A lone aspartate stands out on this target, a BTB domain-containing protein from sordariomyceta. It is the only charged residue in a patch of mostly nonpolar helical surface and the loops that border it.

The target sequence is: MTNATVSQILDIVPDGDIILVVGPDKTKLRVKSMLLMAASKPFLAMLRLNWKEGHDMQQQNGPHEVSLPDDNATAMEIICAVIHFQNDKIPQTLPASDVLAVALAADKYDFLNAI

The starting design, a 65-residue minibinder with three helices, is: MSEEEELKEIIEKIDEFIEKKEKEGNTKKVKALKKLKSRAESILESGDVSDGRIDIPDLLAMFLQ

A model of the two together, with the target as the first chain:
């Protein structure tokens, strides 16, 4: 299941408790929900509601998937790497189009304010 | 050729984003976006538009402060 168009789960951190399913290609990113909620008020509101609906932080259910179909996968991958302090996964340079995508995603989720 | 045109379109999208943040009164994000615009314009003006690239430490300073 390693086709180029089929998303693999990219571990931002291997002990992540949720999977973000991002963009039209459904790119899967394994992340820690607590770090997203600490860095982003929209994620705090979004993920707090999901856990309230009887899906407590249950380890037996496996990672919950959170669909973000309108978001740019490259941008989210970079932001999540920053939030999880994964400096090895952060590219040194990006094309301007990807920088804009990062800026749009960071604004949408208010990451600039949390950091 | 098409890379230059793509960069010009990106600059236009940055301008739209600046206007949105100005209407919201978000001066910090406007400043960050204007720095991004200035970097993209410098790439365009230098004539080195092939894979024009922006350093990520500068990006982090612009968007994560």
């Amino acid at each position: 299941m390693t086709n180029a168009t089929v998303s693999q789960i990219l571990d931002i951190v291997p002990d992540g408790d949720i999977i973000l399913v991002v963009g039209p290609d459904k790119t899967k990113l394994r992340v820690k929900s607590m770090l997203l909620m600490a860095a982003s008020k929209p994620f705090l509101a979004m993920l707090r509601l999901n856990w309230k609906e009887g899906h407590d932080m249950q380890q037996q259910n496996g990672p919950h998937e959170v669909s973000l179909p309108d978001d740019n996968a490259t941008a989210m991958e970079i932001i999540c790497a920053v939030i999880h302090f994964q400096n090895d996964k952060i590219p040194q340079t990006l094309p301007a189009s990807d920088v804009l995508a990062v800026a749009l995603a960071a604004d949408k989720y208010d990451f600039l304010n949390a950091i | 050729m098409s890379e230059e045109e793509e960069l010009k379109e990106i600059i236009e999208k940055i301008d739209e984003f600046i206007e949105k943040k100005e209407k919201e009164g978000n001066t910090k994000k406007v400043k960050a976006l204007k720095k991004l615009k200035s970097r993209a314009e410098s790439i365009l003006e230098s004539g080195d538009v092939s894979d024009g690239r922006i350093d990520i430490p500068d990006l982090l300073a612009m968007f994560l402060q």

All the structures and effects described here come from computation, and none has been measured. Each mutant is compared with the parent sequence, meaning the best design up to that point. Residues numbered up to 65 are the binder's, and higher numbers are the target's.

The first mutant combines K21->R, G52->N and R53->H, and it scores below the starting design. One substitution lies in helix 1 and the others in the loop before helix 3. Neither design can be placed reliably on the target, so there are no contacts to explain the difference.

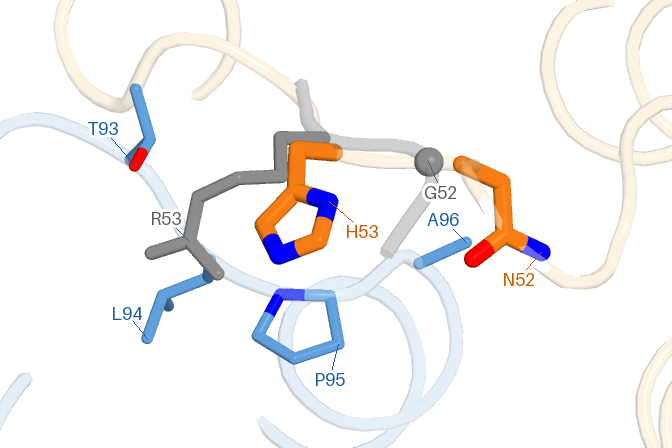
R53->H and G52->N beside target T93, L94, P95 and A96, with old side chains in gray, new ones in orange and target residues in blue. Only one of the repeated predictions is pictured each time, with dashes for its possible hydrogen bonds; the text goes by what most predictions agree on, which may be fewer bonds.

With I10->P, F17->M, K21->Q and L60->F, the predicted effect is negative. The binding mode remains undefined. A proline inside helix 1 could disturb the fold, but its effect cannot be separated from the others.

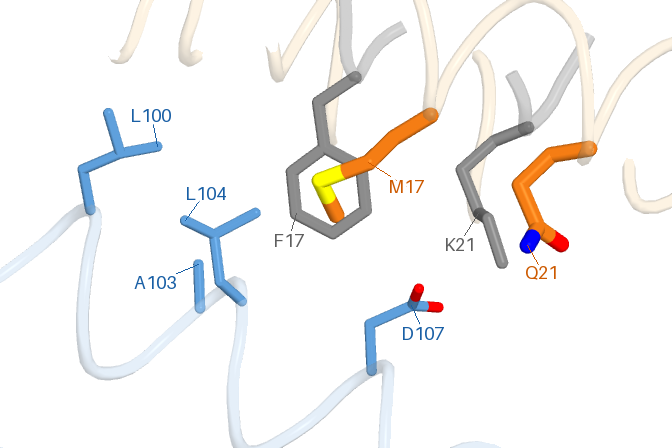
F17->M and K21->Q near target L100, A103, L104 and D107.

The loop pair G52->A and R53->K also scores below the start. Alanine restricts the backbone more than glycine does, and lysine has fewer hydrogen-bond donors than arginine, but without a dependable complex either explanation is a guess.

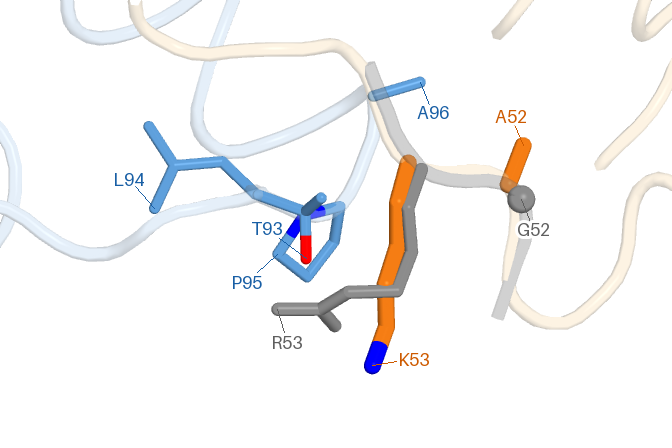
R53->K and G52->A alongside target residues T93 to A96.

F17->H, I56->N and Q65->Y together have a negative predicted effect. Helices 1 and 3 each trade a hydrophobic side chain for a polar one, and the binder still has no settled position. The starting design remains the parent sequence.

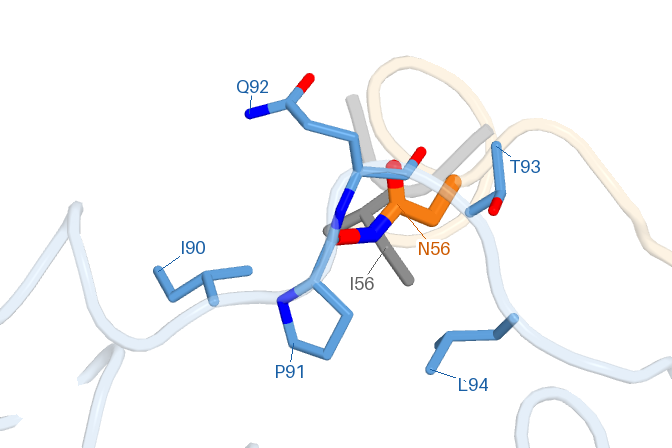
I56->N next to the target loop from I90 to L94.

K29->R, on its own, scores far above the start. A well-defined complex now appears, in which R29 on helix 2 forms a salt bridge with target D107 and lies against both D107 and L112. The broad guanidinium group is well suited to pairing with a carboxylate, and plausibly helps fix the binder's orientation. This mutant becomes the parent sequence.

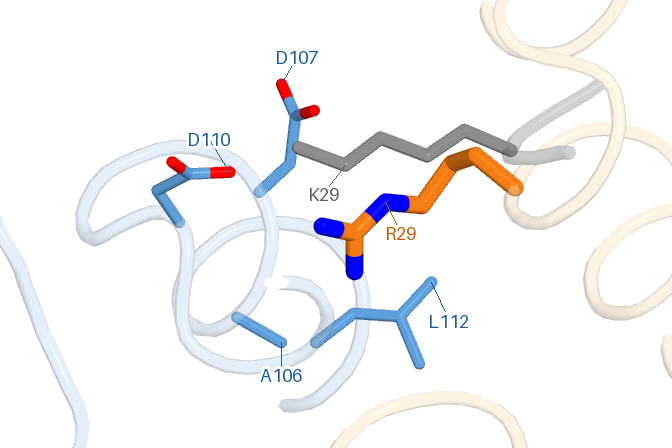
K29->R with target A106, D107, D110 and L112.

A mutant carrying F17->H, R29->L, I56->M and F63->Y scores far below that parent. L29 still touches target D107 but cannot form a salt bridge, and H17 sits on L100 and L104 where phenylalanine covered A103, L104 and D107. M56 keeps the backbone hydrogen bond to target Q92, while position 63 shifts from A103 to V102, A106 and L112. The lost charge pair is a likely cost, apparently not repaid by a new hydrogen bond from binder N26 to D107.

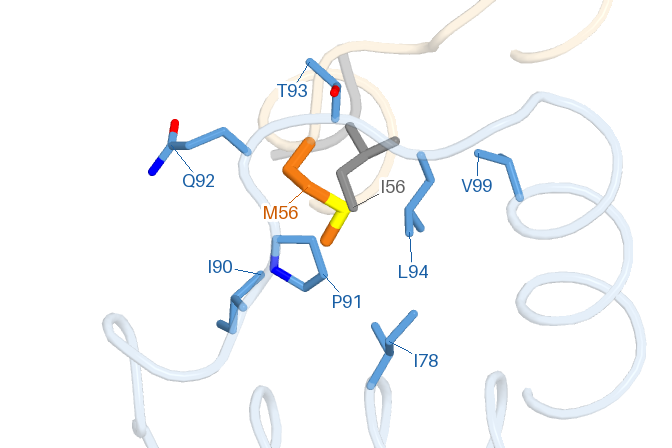
I56->M among target I78, V99 and residues I90 to L94.

For K13->H, M62->V and L64->M, the predicted effect is strongly negative. In the parent sequence, K13 rests on target L100, M62 grazes L112, and L64 fits against the hydrophobic cluster of I79, V82 and F111. The mutant no longer docks convincingly, and any of the substitutions could be responsible.

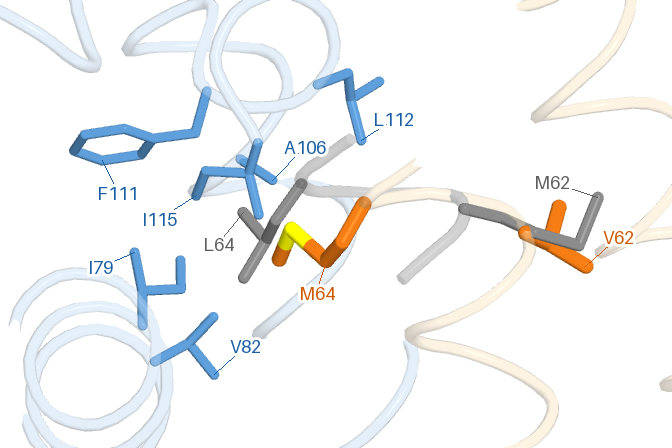
L64->M and M62->V near target I79, V82, F111 and L112.

P57->Q with Q65->F scores below the parent sequence. Q57 exchanges proline's packing on target Q92 for a hydrogen bond to the P91 backbone, F65 reaches V82, and R29 gains a hydrogen bond to the F111 backbone. However, binder I56 comes away from P91 and T93, which may outweigh those additions.

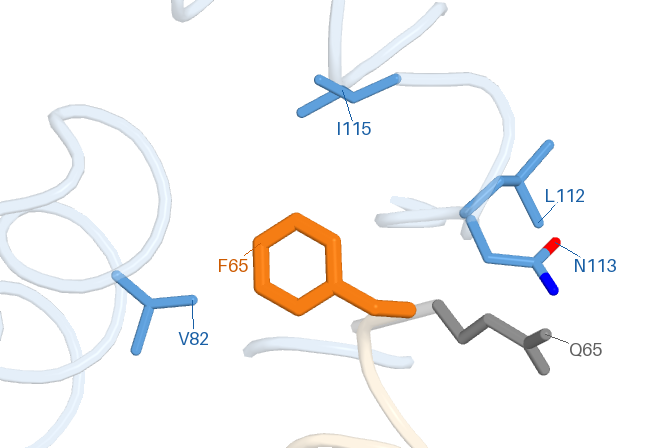
Q65->F with target V82, L112, N113 and I115.

Combining R29->D, L36->R, R53->H and D55->E has a large negative predicted effect, and the complex becomes uncertain. Aspartate puts a like charge where R29 paired with target D107, and arginine puts a charge where L36 lay on nonpolar V99. Also replaced is R53, which hydrogen-bonds to the side chain and backbone of target T93. Each is a credible cause.

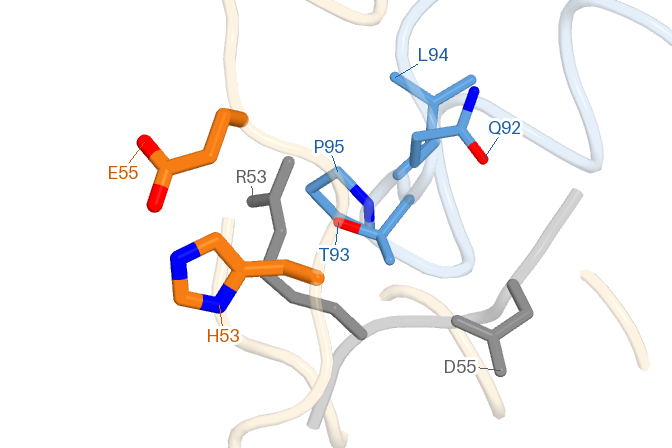
R53->H and D55->E, laid onto the parent's pose, beside target Q92, T93, L94 and P95.

K13->R with Q65->S scores above the parent sequence, and both are carried forward. R13 lies on target L100 just as lysine did. At the C-terminus, S65 brushes L112 and N113, where glutamine brushed L112 and I115. Such similar contacts do not explain the gain.

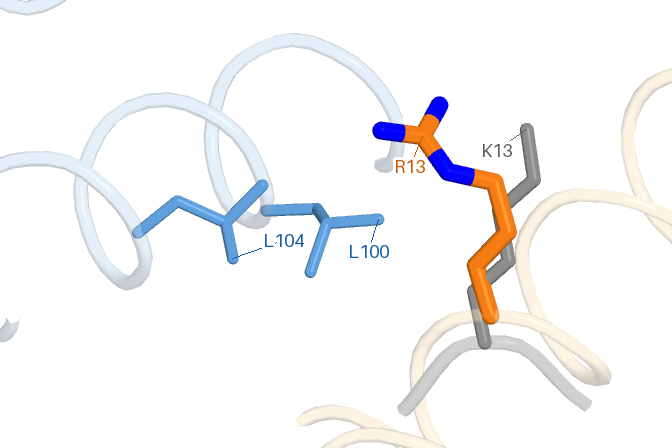
K13->R beside target L100 and L104.

The predicted effect of L36->F with D55->E is strongly negative. From helix 2, leucine touched target V99, whereas phenylalanine spreads over A96, V99 and L100. Meanwhile binder I14 loses L100 and P57 loses Q92, although L60 gains V82. E55 stays as marginal to Q92 and T93 as aspartate was, so the ring crowding its neighbours seems the likelier problem.

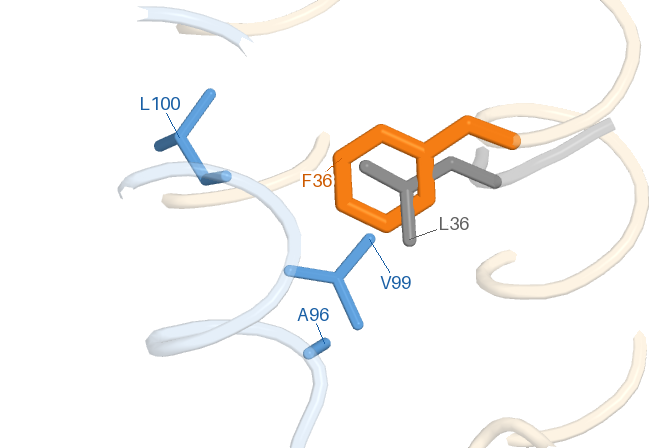
L36->F facing target A96, V99 and L100.

R29->M and L33->Y, both in helix 2, put the mutant far below the parent sequence. No reliable complex is found. Methionine cannot keep the salt bridge to target D107, and tyrosine may be too large for the spot where L33 only just reached A103.

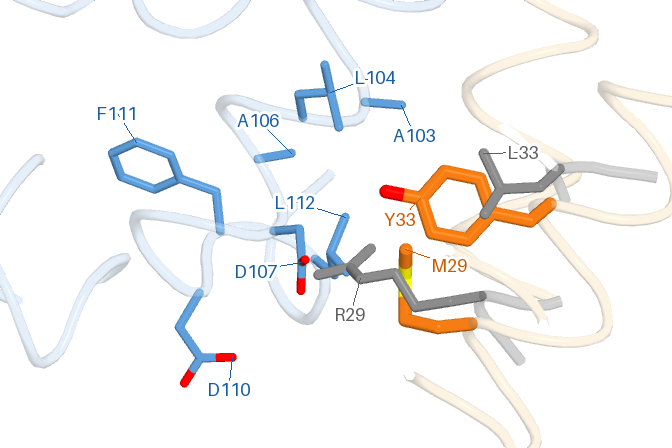
R29->M and L33->Y near target A103, A106, D107 and L112.

F17->K alone has a strongly negative predicted effect. The phenylalanine on helix 1 lies across target A103, L104 and D107, and with lysine there the binder loses its defined placement. A positive charge near D107 might look attractive, but this position appears to need the broad nonpolar face of the ring.

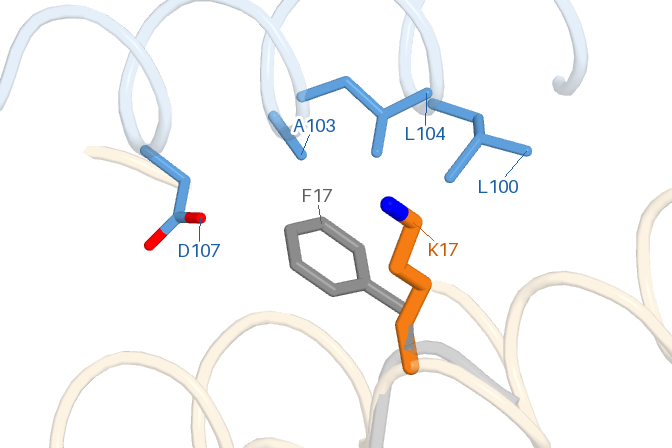
F17->K, laid onto the parent's pose, with target L100, A103, L104 and D107.

I10->T, D55->E and P57->I together have a positive predicted effect, and all three enter the parent sequence. The smaller T10 keeps target A96 and S97 but gives up L100. E55 now settles against T93, I57 only skims I90 to Q92 where proline rested on Q92, and binder F63 picks up V99. Threonine may suit the partly polar surface at S97, but no single substitution can be given the credit.

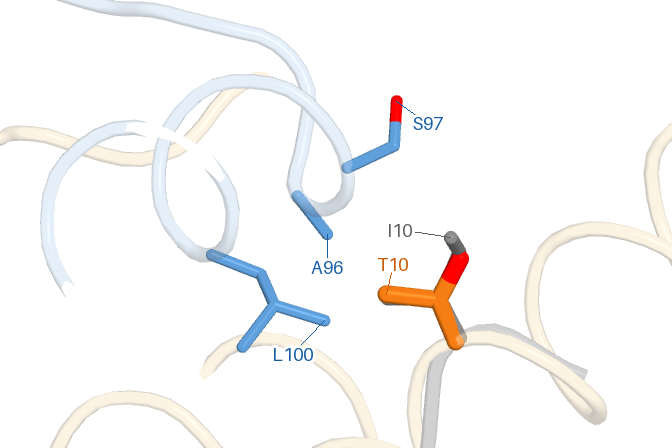
I10->T beside target A96, S97 and L100.

L36->F, this time by itself, scores below the new parent. The ring adds target A96 to the V99 and L100 that leucine already covers, but binder I14 again loses L100. T10 also slides from S97 to L100, and I56 leaves P91. Since I14 suffers in both F36 mutants, the extra bulk probably disrupts the packing around L100.

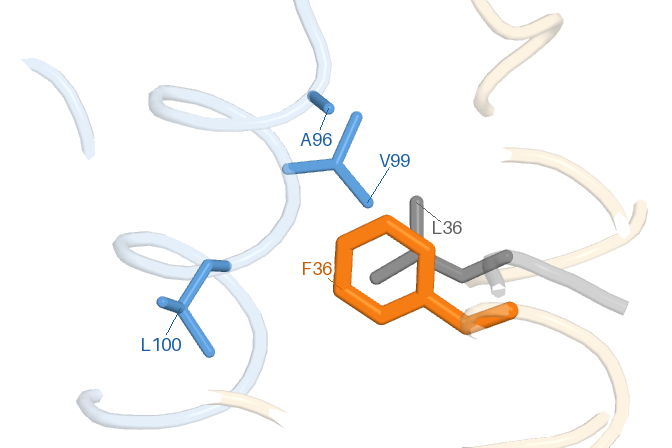
L36->F with target A96, V99 and L100.

A mutant with R13->M, R29->K and S65->Q scores far below the parent sequence. M13 still lies on target L100. K29 retains the salt bridge to D107 without arginine's additional packing, and Q65 has no lasting contact where serine brushed L112 and N113. These differences are modest and do not readily account for so large a drop.

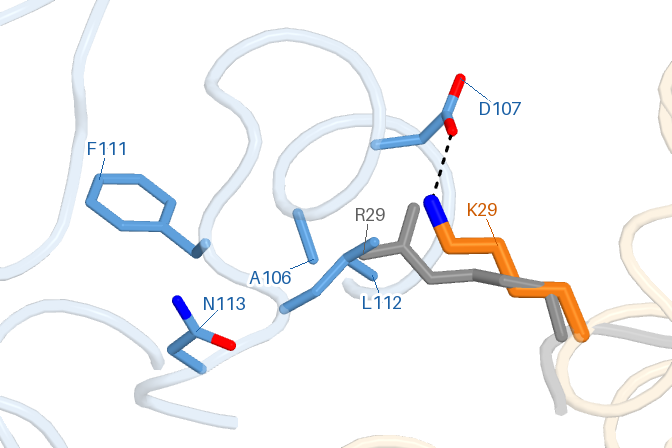
R29->K near target A106, D107, F111 and L112.

With R13->E, F17->Y, K34->R and S50->T, the predicted effect is negative. E13 hardly reaches target L100, on which arginine rested, and Y17 gains a hydrogen bond to D107 but lets go of A103. Positions 34 and 50 are off the interface before and after, so poorer nonpolar coverage by helix 1 is a reasonable suspect.

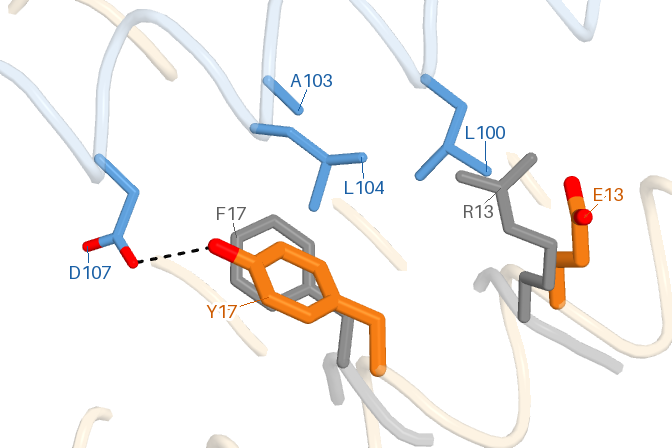
F17->Y and R13->E facing target L100, A103, L104 and D107.

S2->T, R29->K, E45->A and L59->V score above the parent sequence as a set, and are kept. On helix 3, V59 sits against target V99 and A103, where leucine merely grazed V99. Binder L60 moves from I78 to V82 and F63 gains D107, while E55 and I56 release T93. K29 again keeps the salt bridge to D107 without the packing, and positions 2 and 45 do not engage the target. A better seating of helix 3 may explain the gain, though V59 is not tested alone. Lysine is evidently acceptable at position 29 in this background.

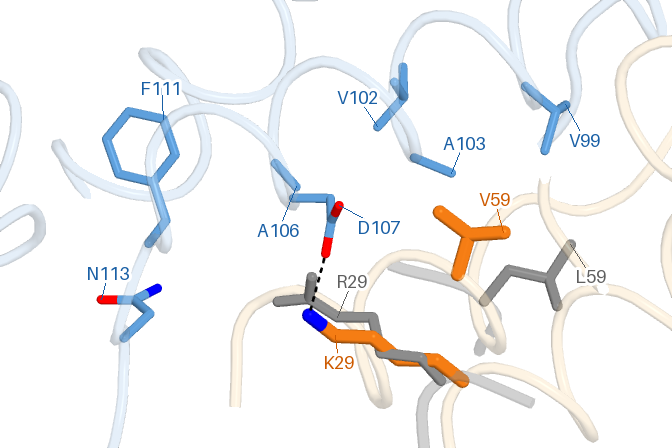
R29->K and L59->V with target V99, V102, A103 and D107.

R13->Q, K28->L and A45->P have a large negative predicted effect, leaving the binding mode unresolved. Of the residues replaced, only R13 has a steady contact, with target L100. Proline at position 45 could nevertheless do damage indirectly by distorting helix 2.

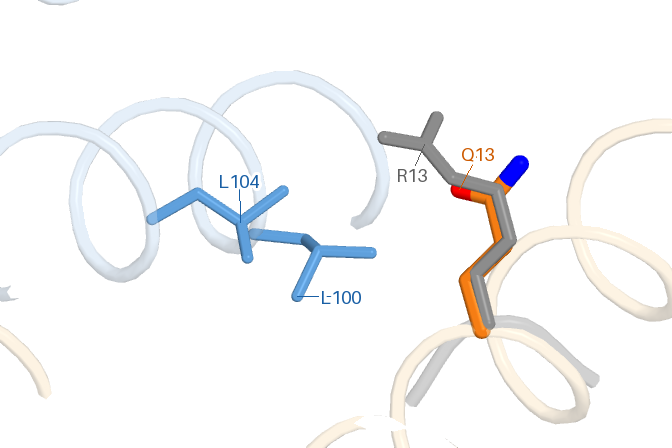
R13->Q beside target L100 and L104.

The best design overall is therefore the mutant that introduces S2->T, R29->K, E45->A and L59->V, and it scores far above the start with a confidently predicted interface. Relative to the start it carries S2->T, I10->T, K13->R, E45->A, D55->E, P57->I, L59->V and Q65->S, with position 29 back at lysine.

Its sequence is: MTEEEELKETIERIDEFIEKKEKEGNTKKVKALKKLKSRAESILASGDVSDGRIEIIDVLAMFLS

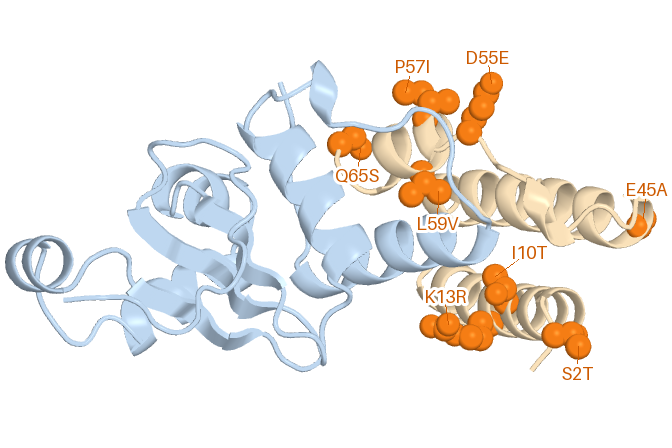
The whole final complex, with the target in pale blue, the binder in pale orange and side chains that differ from the start as orange spheres.

What the predictions favor against this target is positive charge at D107, with closely fitted nonpolar packing beside it. In the final model, binder K21 and K29 both form salt bridges to that aspartate. Arginine at position 29 is far better in the starting background and lysine serves in the final one, whereas every mutant with a neutral or acidic residue there scores far lower, always alongside other substitutions. Position 17 does best with phenylalanine over target A103, L104 and D107.

Along the target helix from A96 to A103, the favored arrangement has a small T10, a long R13, aliphatic side chains at I14, L36 and V59, and an aromatic F63. Binder L60 and L64 extend the hydrophobic cover to target V82, with L64 also reaching A106 and F111. The target's Q92 to L94 loop is held by hydrogen bonds from R53 and from the backbones of I54 and I56.

The clearest things to avoid are lysine at position 17 and a bulky ring at position 36, each of which scores lower on its own. Losing the positive charge at position 29, or placing proline in helix 1 or 2, also looks unfavorable, though that evidence comes from combined substitutions. Throughout, the predictions favor side chains that fit alongside their neighbours over larger ones that simply touch more of the target.